Antibody swaps against a putative Fis-like DNA-binding protein

The target is a putative Fis-like DNA-binding protein from Gammaproteobacteria: MTPVGKEHWKGSDYIQGYDDKEPQPLRESVRNAVESYFLHLDGQMPSKLYKMVLNEVEVPLLEVVLQQARGNCSRAADLLGINRATLRKKLKQHQIIV

The starting antibody Fv, its residues marked HC (heavy) or LC (light) and numbered sequentially along each chain, is: VH: QVQLVQSGAEVKKPGSSVKVSCKASGGSFSKFRISWVRQAPGQGLEWMGSIYISSGWTNYAQKFQGRVTITADESTSTAYMELSSLRSEDTAVYYCARVFFPSLSHWGQGTLVTVSS VL: DIQMTQSPSSVSASVGDRVTITCRASQGIDFFLNWYQQKPGKAPKLLIYAADSLYSGVPSRFSGSGSGTDFTLTISSLQPEDFATYYCQQELRISTFGQGTKVEIK

Here is the predicted structure of the unmutated complex.
Amino acid sequence: MTPVGKEHWKGSDYIQGYDDKEPQPLRESVRNAVESYFLHLDGQMPSKLYKMVLNEVEVPLLEVVLQQARGNCSRAADLLGINRATLRKKLKQHQIIV
Amino acid sequence: QVQLVQSGAEVKKPGSSVKVSCKASGGSFSKFRISWVRQAPGQGLEWMGSIYISSGWTNYAQKFQGRVTITADESTSTAYMELSSLRSEDTAVYYCARVFFPSLSHWGQGTLVTVSS
Amino acid sequence: DIQMTQSPSSVSASVGDRVTITCRASQGIDFFLNWYQQKPGKAPKLLIYAADSLYSGVPSRFSGSGSGTDFTLTISSLQPEDFATYYCQQELRISTFGQGTKVEIK
């Protein structure tokens, strides 16, 4: 991929002097993490990568949305676009207390 | 080669607070997740909490919620763990460890905190 | 919180022995289970992550297995440097360690 997409990403210029860190696109954060993981496998073959990566993304997603919903599970479920029963199952799986 | 160097041993009185530091070298500190784990004499490992350096987001074990505060200073590449309202059972070696997706791969040398009257 | 129960608490073994340590979670944790080795006066070292994945530089005599609630660490042929205490750890958002298993010289 060429760096052209990088040149067009200028969102941080609007917040002049506010934050000297620019957020990475989510896709790039995931790409970098997975590439780093492969570099550290030392010849081993991964077998659980799909669920490992999805779990790493799912936890912070749920945590942030619950914070925005002020702990209201119905509101959090609405924000996530999933039903309340599904959300409660995921919260139990991740030991997130509401 | 990531290295974590912790502050020195401390002796504290019951009811006081302690703040242990964990200075990182090597790697990119802003990308780290740092966990704090303690071990009382002759006992097993006990996870206390963690911080994602870039966001400042923290998670704490329920046992320590309200007594522990984990912070970081990116300008000095240092994470901190502060434990308040100390009791004798808080006597332990306190470790910081870096989570390298998906597990705790690099550990500091440990900091002995002794709580006695 | 999820409880992690290791057994045995200790094992007495000789160089060359096969050693098996088990870890049981109080609820399903999929494969999110790590194993650590700790020698006296030292920080723990990661051996196995994701139940069965060998960490870089760890000898192949170490292996892990299991998923869900029941997990096993196996040392296929015990070496002198393997006498230590071993801990399992579940690591999702909140983490919990097992109480440890001490492997001692017989």

All structures and binding changes here are computed predictions, not measurements.

1. What do HC F101G, LC D52G and LC Q90L mean for target engagement? In the starting design, the first parent, HC F101 rests on target Y37, M52 and E56, LC D52 pairs with target K48, and LC Q90 hydrogen-bonds to target Q95. Predicted engagement is far weaker, so the parent stays. The mutant has no reliable pose. Removing a ring, a charge and a hydrogen bond together probably costs too much.

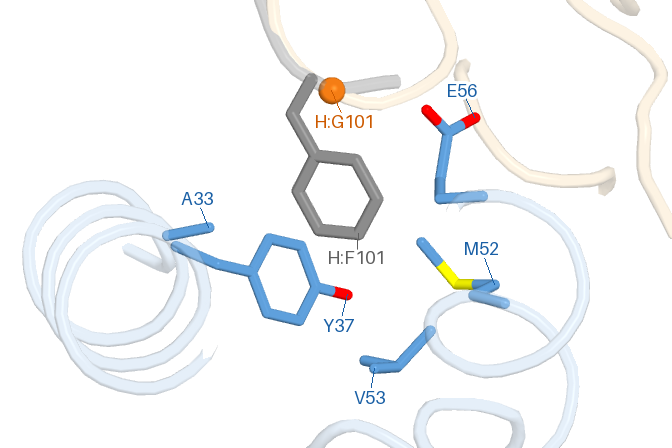
HC F101G is laid onto the parent's pose, old side chain gray and new orange, with target Y37, M52 and E56 in blue. Only one of the repeated predictions is pictured each time, with dashes for its possible hydrogen bonds; a bond that most other predictions lack is treated as absent in the text.

2. Do HC R33E, HC F101L and LC I94Y undermine what the parent does well? HC R33 has no steady contact, HC F101 lies against target Y37, M52 and E56, and the LC I94 backbone hydrogen-bonds to target Q95. Yes, they are predicted to undermine it badly. No dependable pose emerges, so the charge reversal, lost ring and added bulk all remain suspects.

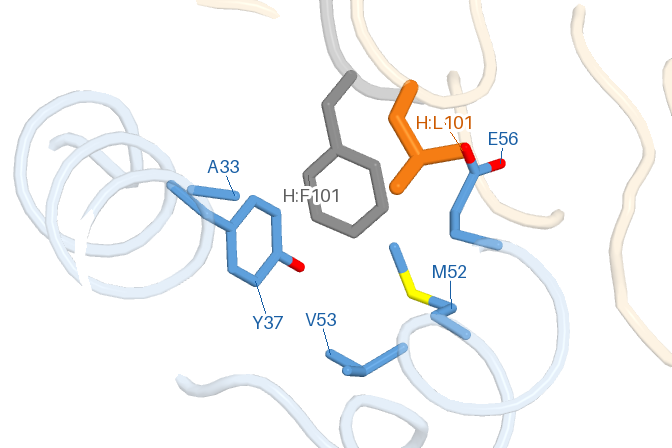
HC F101L is overlaid on the parent's pose beside target Y37, M52 and E56.

3. How do HC S30G, HC F100Y and LC R93K affect affinity? HC S30 grazes target K21, and HC F100 leans on target H40. LC R93 lies along target V59 and I96, salt-bridges E63 and hydrogen-bonds to the Q95 backbone. Predicted affinity falls sharply, and the mutant cannot be placed confidently. Lysine keeps arginine's charge but lacks its broad hydrogen-bonding head, one possible contributor.

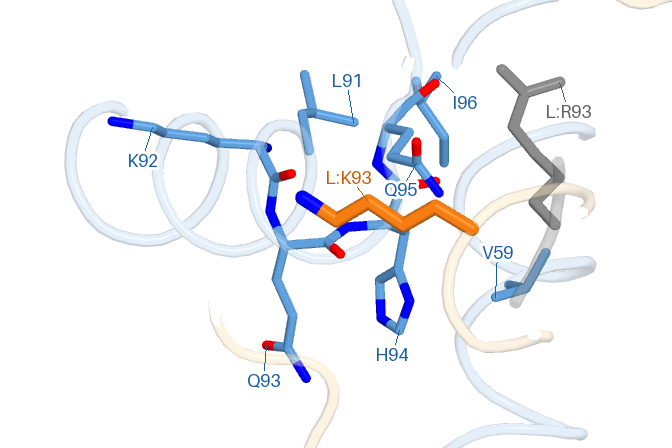
LC R93K is set on the parent's pose near target V59, Q95 and I96.

4. What follows for engagement from LC L92G? This CDR-L3 leucine only brushes target N55, Q93 and Q95. Engagement is predicted to strengthen, and the mutant becomes the parent. Glycine makes no steady contact, so the benefit may be indirect, with less bulk or a freer backbone letting the loop settle.

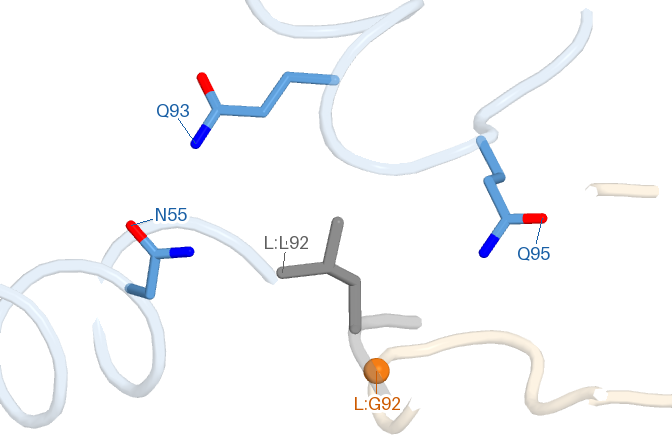
LC L92G appears with target N55, Q93 and Q95.

5. Does HC S28T undercut the parent? The serine, in CDR-H1, has no lasting target contact. No, the mutant keeps pace in predicted binding, though it is not carried forward. Threonine makes no contact either, which probably leaves its extra methyl group nothing to affect.

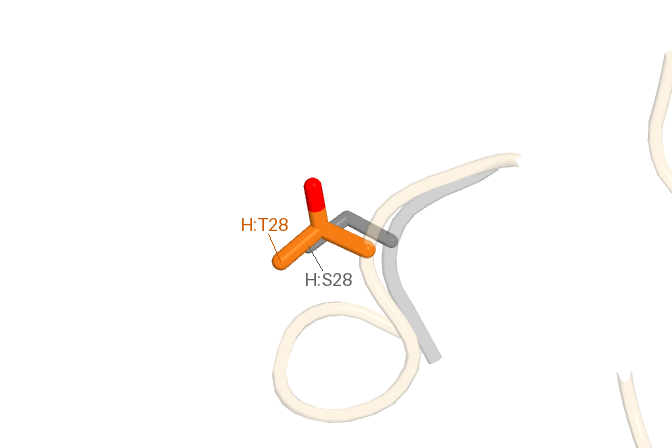
HC S28T is shown with no target residue close enough to draw.

6. What happens to affinity with HC I53L, LC D30G and LC F31L? HC I53 has no steady contact, while in CDR-L1, LC D30 salt-bridges target K51 and LC F31 covers target K48, K51 and M52. Computed affinity drops steeply. There is no trustworthy pose, but losing both the acid and the ring beside target K51 is a plausible cause.

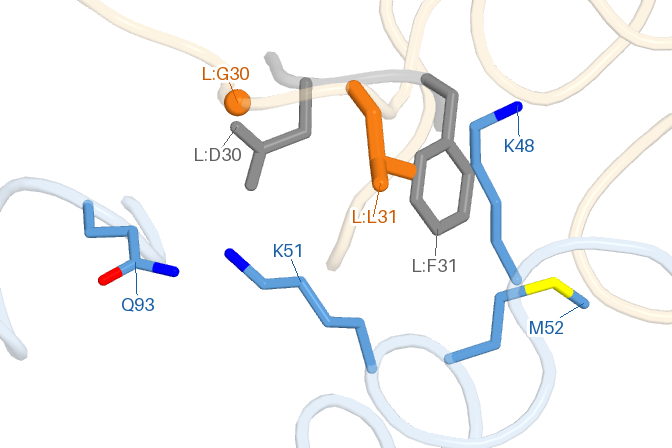
LC F31L and LC D30G appear with target K48, K51 and M52.

7. How does engagement respond to HC W57R? The CDR-H2 tryptophan rests against target W9, E63 and Q67, hydrogen-bonding to E63. Predicted engagement is about the same, and the parent stays. Arginine only skims target E63, and the pose shifts. HC N59 loses its bond to target E63, HC F101 its packing with target Y37, and LC Y49 its bond to that tyrosine. New contacts may compensate: HC F100 meets target Y37, LC Q27 meets target K92, and the LC A50 backbone bonds to target K48.

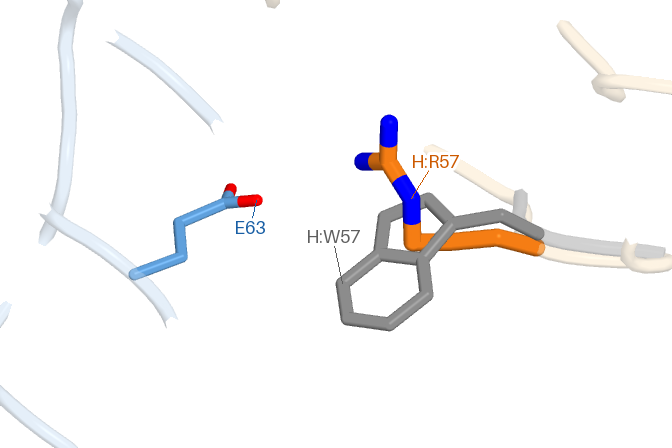
HC W57R is shown by target E63, with the parent laid onto the mutant's pose.

8. Does HC S55N compromise the parent's fit? This CDR-H2 serine just reaches target K10. Yes, predicted binding weakens. In a shifted pose, asparagine brushes target D13, Y14 and G17, and HC N59 loses its bond to target E63. That bond was expendable in mutant 7, so the trouble here may be that nothing substantial replaces it.

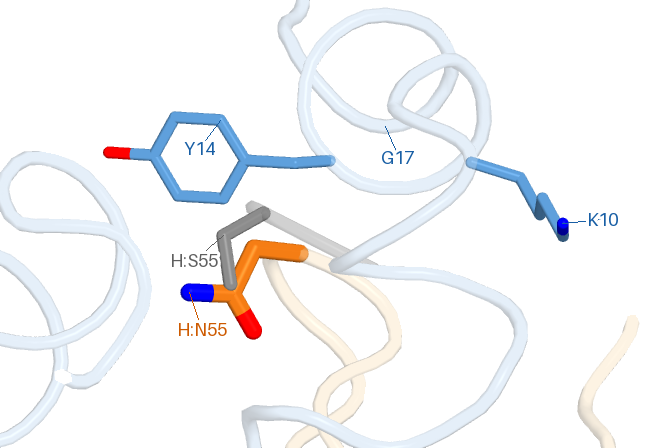
HC S55N appears with target K10, Y14 and G17.

9. What is the effect on affinity of LC D30Y, LC Y49N and LC A50E? LC D30 pairs with target K51, framework LC Y49 bonds to target Y37 and lies against Y37 and M52, and LC A50 grazes target K48 and M52. Modelled affinity decreases greatly, with no reliable pose. The lost salt bridge, the lost tyrosine contacts or crowding by glutamate could each contribute.

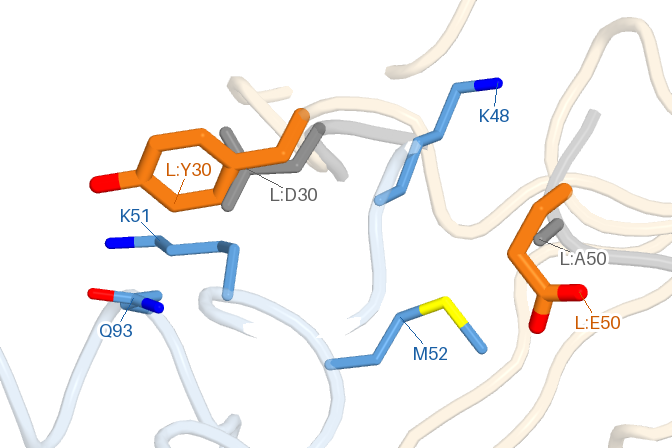
LC D30Y and LC A50E appear with target K48, K51 and M52.

10. What do HC P102S, HC S103T and LC E91G do to engagement? Of these CDR3 residues, only HC P102 has a steady contact, with target M52. Stronger engagement is predicted, and all three swaps pass into the parent. HC S102 grazes target E56, while the other two still lack steady contacts. The pose shifts, costing LC I2 its backbone bond to target Q95, but HC F100 gains target S36 and Y37, and HC F101 gains target V53. Better seating of these rings may explain the gain, though no single swap can be credited.

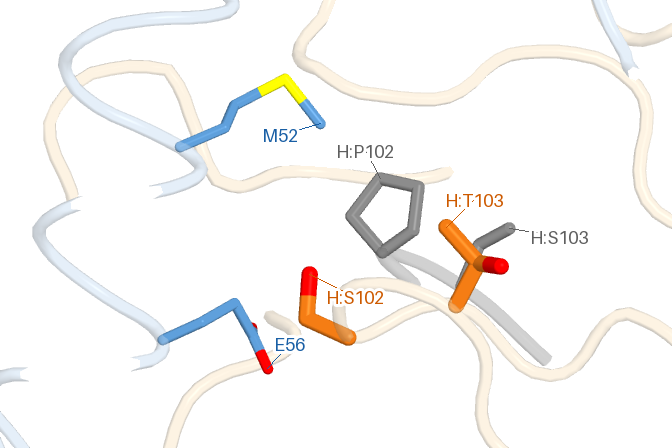
HC P102S and HC S103T appear with target M52 and E56.

11. Do HC K31S, HC W57R and HC S102G erode the parent's strengths? HC K31 has no steady contact, HC W57 bonds to target E63 and rests on Q67, and HC S102 grazes target E56. Yes, computed binding weakens. Arginine scarcely reaches target E63, and the other new residues hold no contact. LC S53 gains a bond to target S47, but HC N59, HC F100 and LC Y49 lose target E63, S36 and M52, respectively. Since HC W57R alone was neutral, its companions or the changed parent may be responsible.

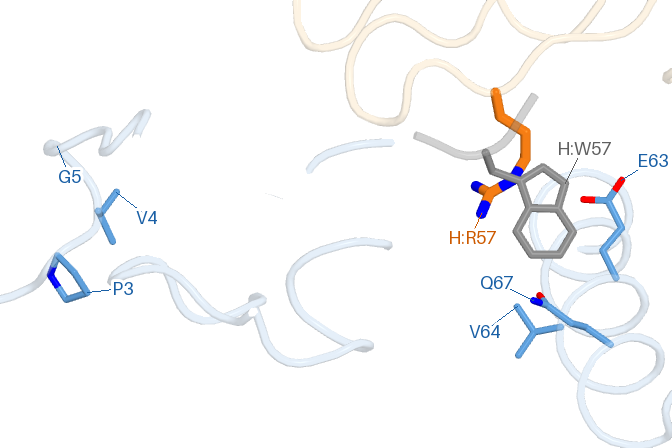
HC W57R appears with target E63, V64 and Q67.

12. How does affinity fare with HC S54Y, HC S55R and LC L54F? HC S54 has no steady contact, HC S55 brushes target K6, and the LC L54 backbone bonds to target Q44. Predicted affinity decreases. HC Y54 skims target D19, K21 and P23, HC R55 skims target D19, and LC F54 merely grazes target Q44. Target E63 loses its bond with HC N59 and its packing with LC R93. The larger side chains seem to trade firm contacts for glancing ones.

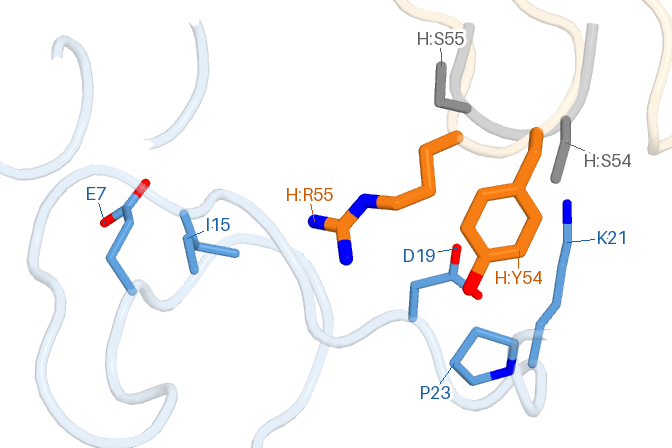
HC S54Y and HC S55R appear with target D19, K21 and P23.

13. What is the consequence of LC R93L for engagement? The arginine lies across target V59, E63 and I96, salt-bridging E63 and bonding to the H94 and Q95 backbones. Weaker engagement is expected. Leucine retains only target V59, while HC N59 loses target E63 and LC Y49 loses target M52. Hydrophobic bulk apparently cannot replace arginine's reach, charge and hydrogen bonds.

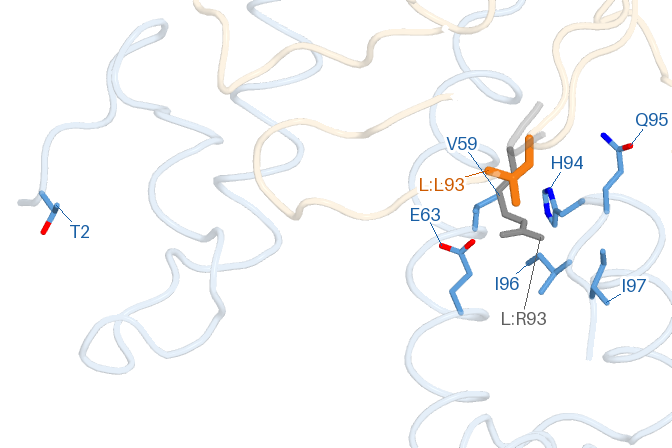
LC R93L appears with target V59, E63, H94 and Q95.

14. Do HC F101L, LC F31Y and LC S53V undermine the parent? HC F101 nestles among target A33, Y37, M52, V53 and E56, LC F31 covers target K48, K51 and M52, and LC S53 grazes target Q44. Yes, modelled binding weakens. Leucine keeps only target Y37 and M52, tyrosine gains a bond to the target K48 backbone but leaves M52, and valine has no steady contact. HC F100 also loses target S36. Thinner packing is a likely cause, though no swap is isolated.

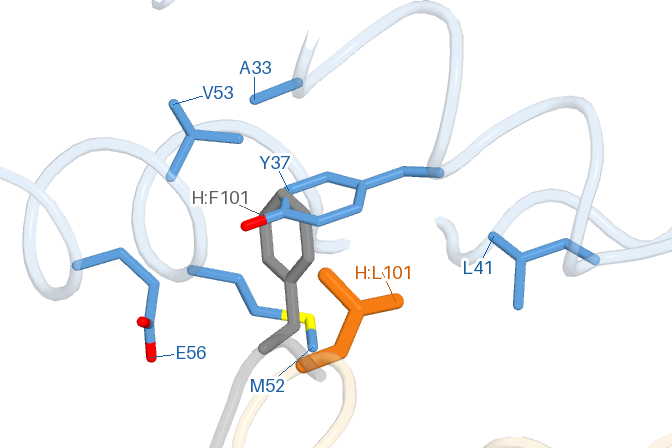
HC F101L appears with target A33, Y37, M52, V53 and E56.

15. How does HC S55D bear on affinity? The serine lightly touches target K6. Computed affinity decreases. Aspartate brushes target H8, W9 and Y14, and LC I2 regains its bond to target Q95, but target E63 loses its HC N59 bond and LC R93 packing. Neutral, positive and negative replacements all accompany setbacks here, suggesting that size matters more than charge.

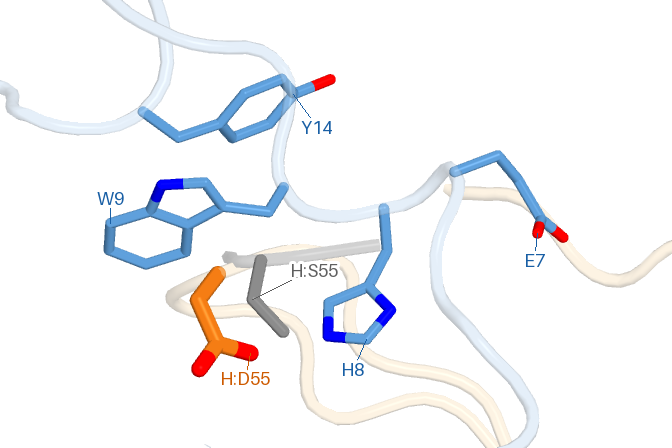
HC S55D appears with target H8, W9 and Y14.

16. What does LC S56K mean for engagement? This CDR-L2 serine skims target H40 and D42. Essentially no change is predicted, and the parent stays. Lysine rests against target D42 without forming a salt bridge, probably too modest a contact to matter.

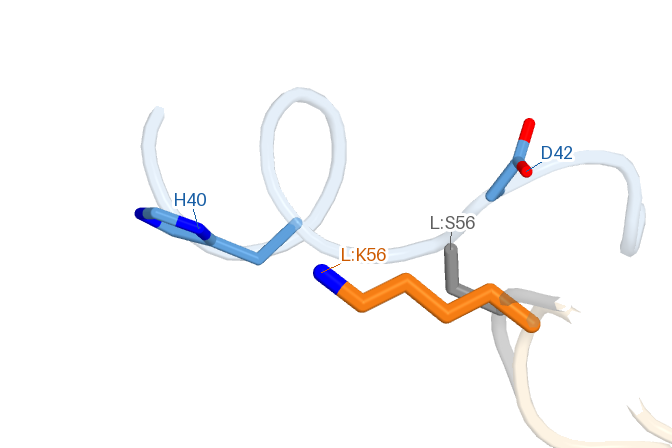
LC S56K appears with target H40 and D42.

The best design is mutant 10, carrying HC P102S, HC S103T, LC E91G and LC L92G. It is predicted to bind far better than the start, with moderate confidence in its modelled interface. Its sequence is: VH: QVQLVQSGAEVKKPGSSVKVSCKASGGSFSKFRISWVRQAPGQGLEWMGSIYISSGWTNYAQKFQGRVTITADESTSTAYMELSSLRSEDTAVYYCARVFFSTLSHWGQGTLVTVSS VL: DIQMTQSPSSVSASVGDRVTITCRASQGIDFFLNWYQQKPGKAPKLLIYAADSLYSGVPSRFSGSGSGTDFTLTISSLQPEDFATYYCQQGGRISTFGQGTKVEIK

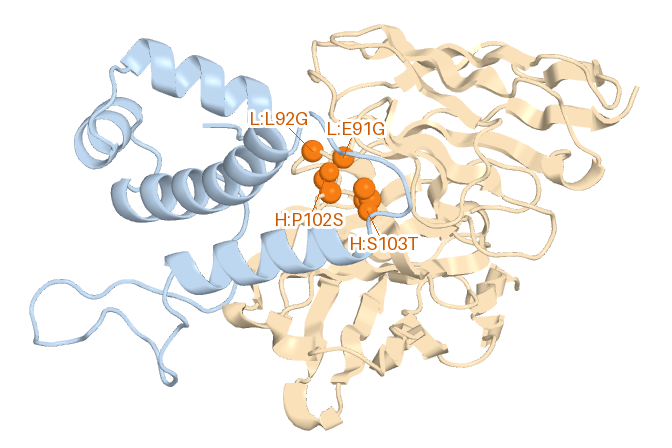
The whole final complex shows the target in pale blue and the binder in pale orange, with side chains changed from the start as orange spheres.

What does this target want from a binder? The predictions favor aromatic rings against its helices: HC F100 on target S36, Y37 and H40, HC F101 among target A33, Y37, M52, V53 and E56, and LC F31, LC F32 and LC Y49 around target M52. Around this core, the favored design has acids at LC D30 and LC D52 for target K51 and K48, and arginine at LC R93 for target E63 and the H94 and Q95 backbones. HC W57 and HC N59 also hydrogen-bond to target E63, although one shifted pose does about as well without those bonds.

The predicted gains come from swaps beside the main CDR3 contact residues, mostly to smaller side chains that touch little themselves. The predictions argue against enlarging HC S55 or putting leucine in place of LC R93 and, from combined swaps only, against stripping the rings from HC F101 and LC F31 or the acids that face the target's lysines.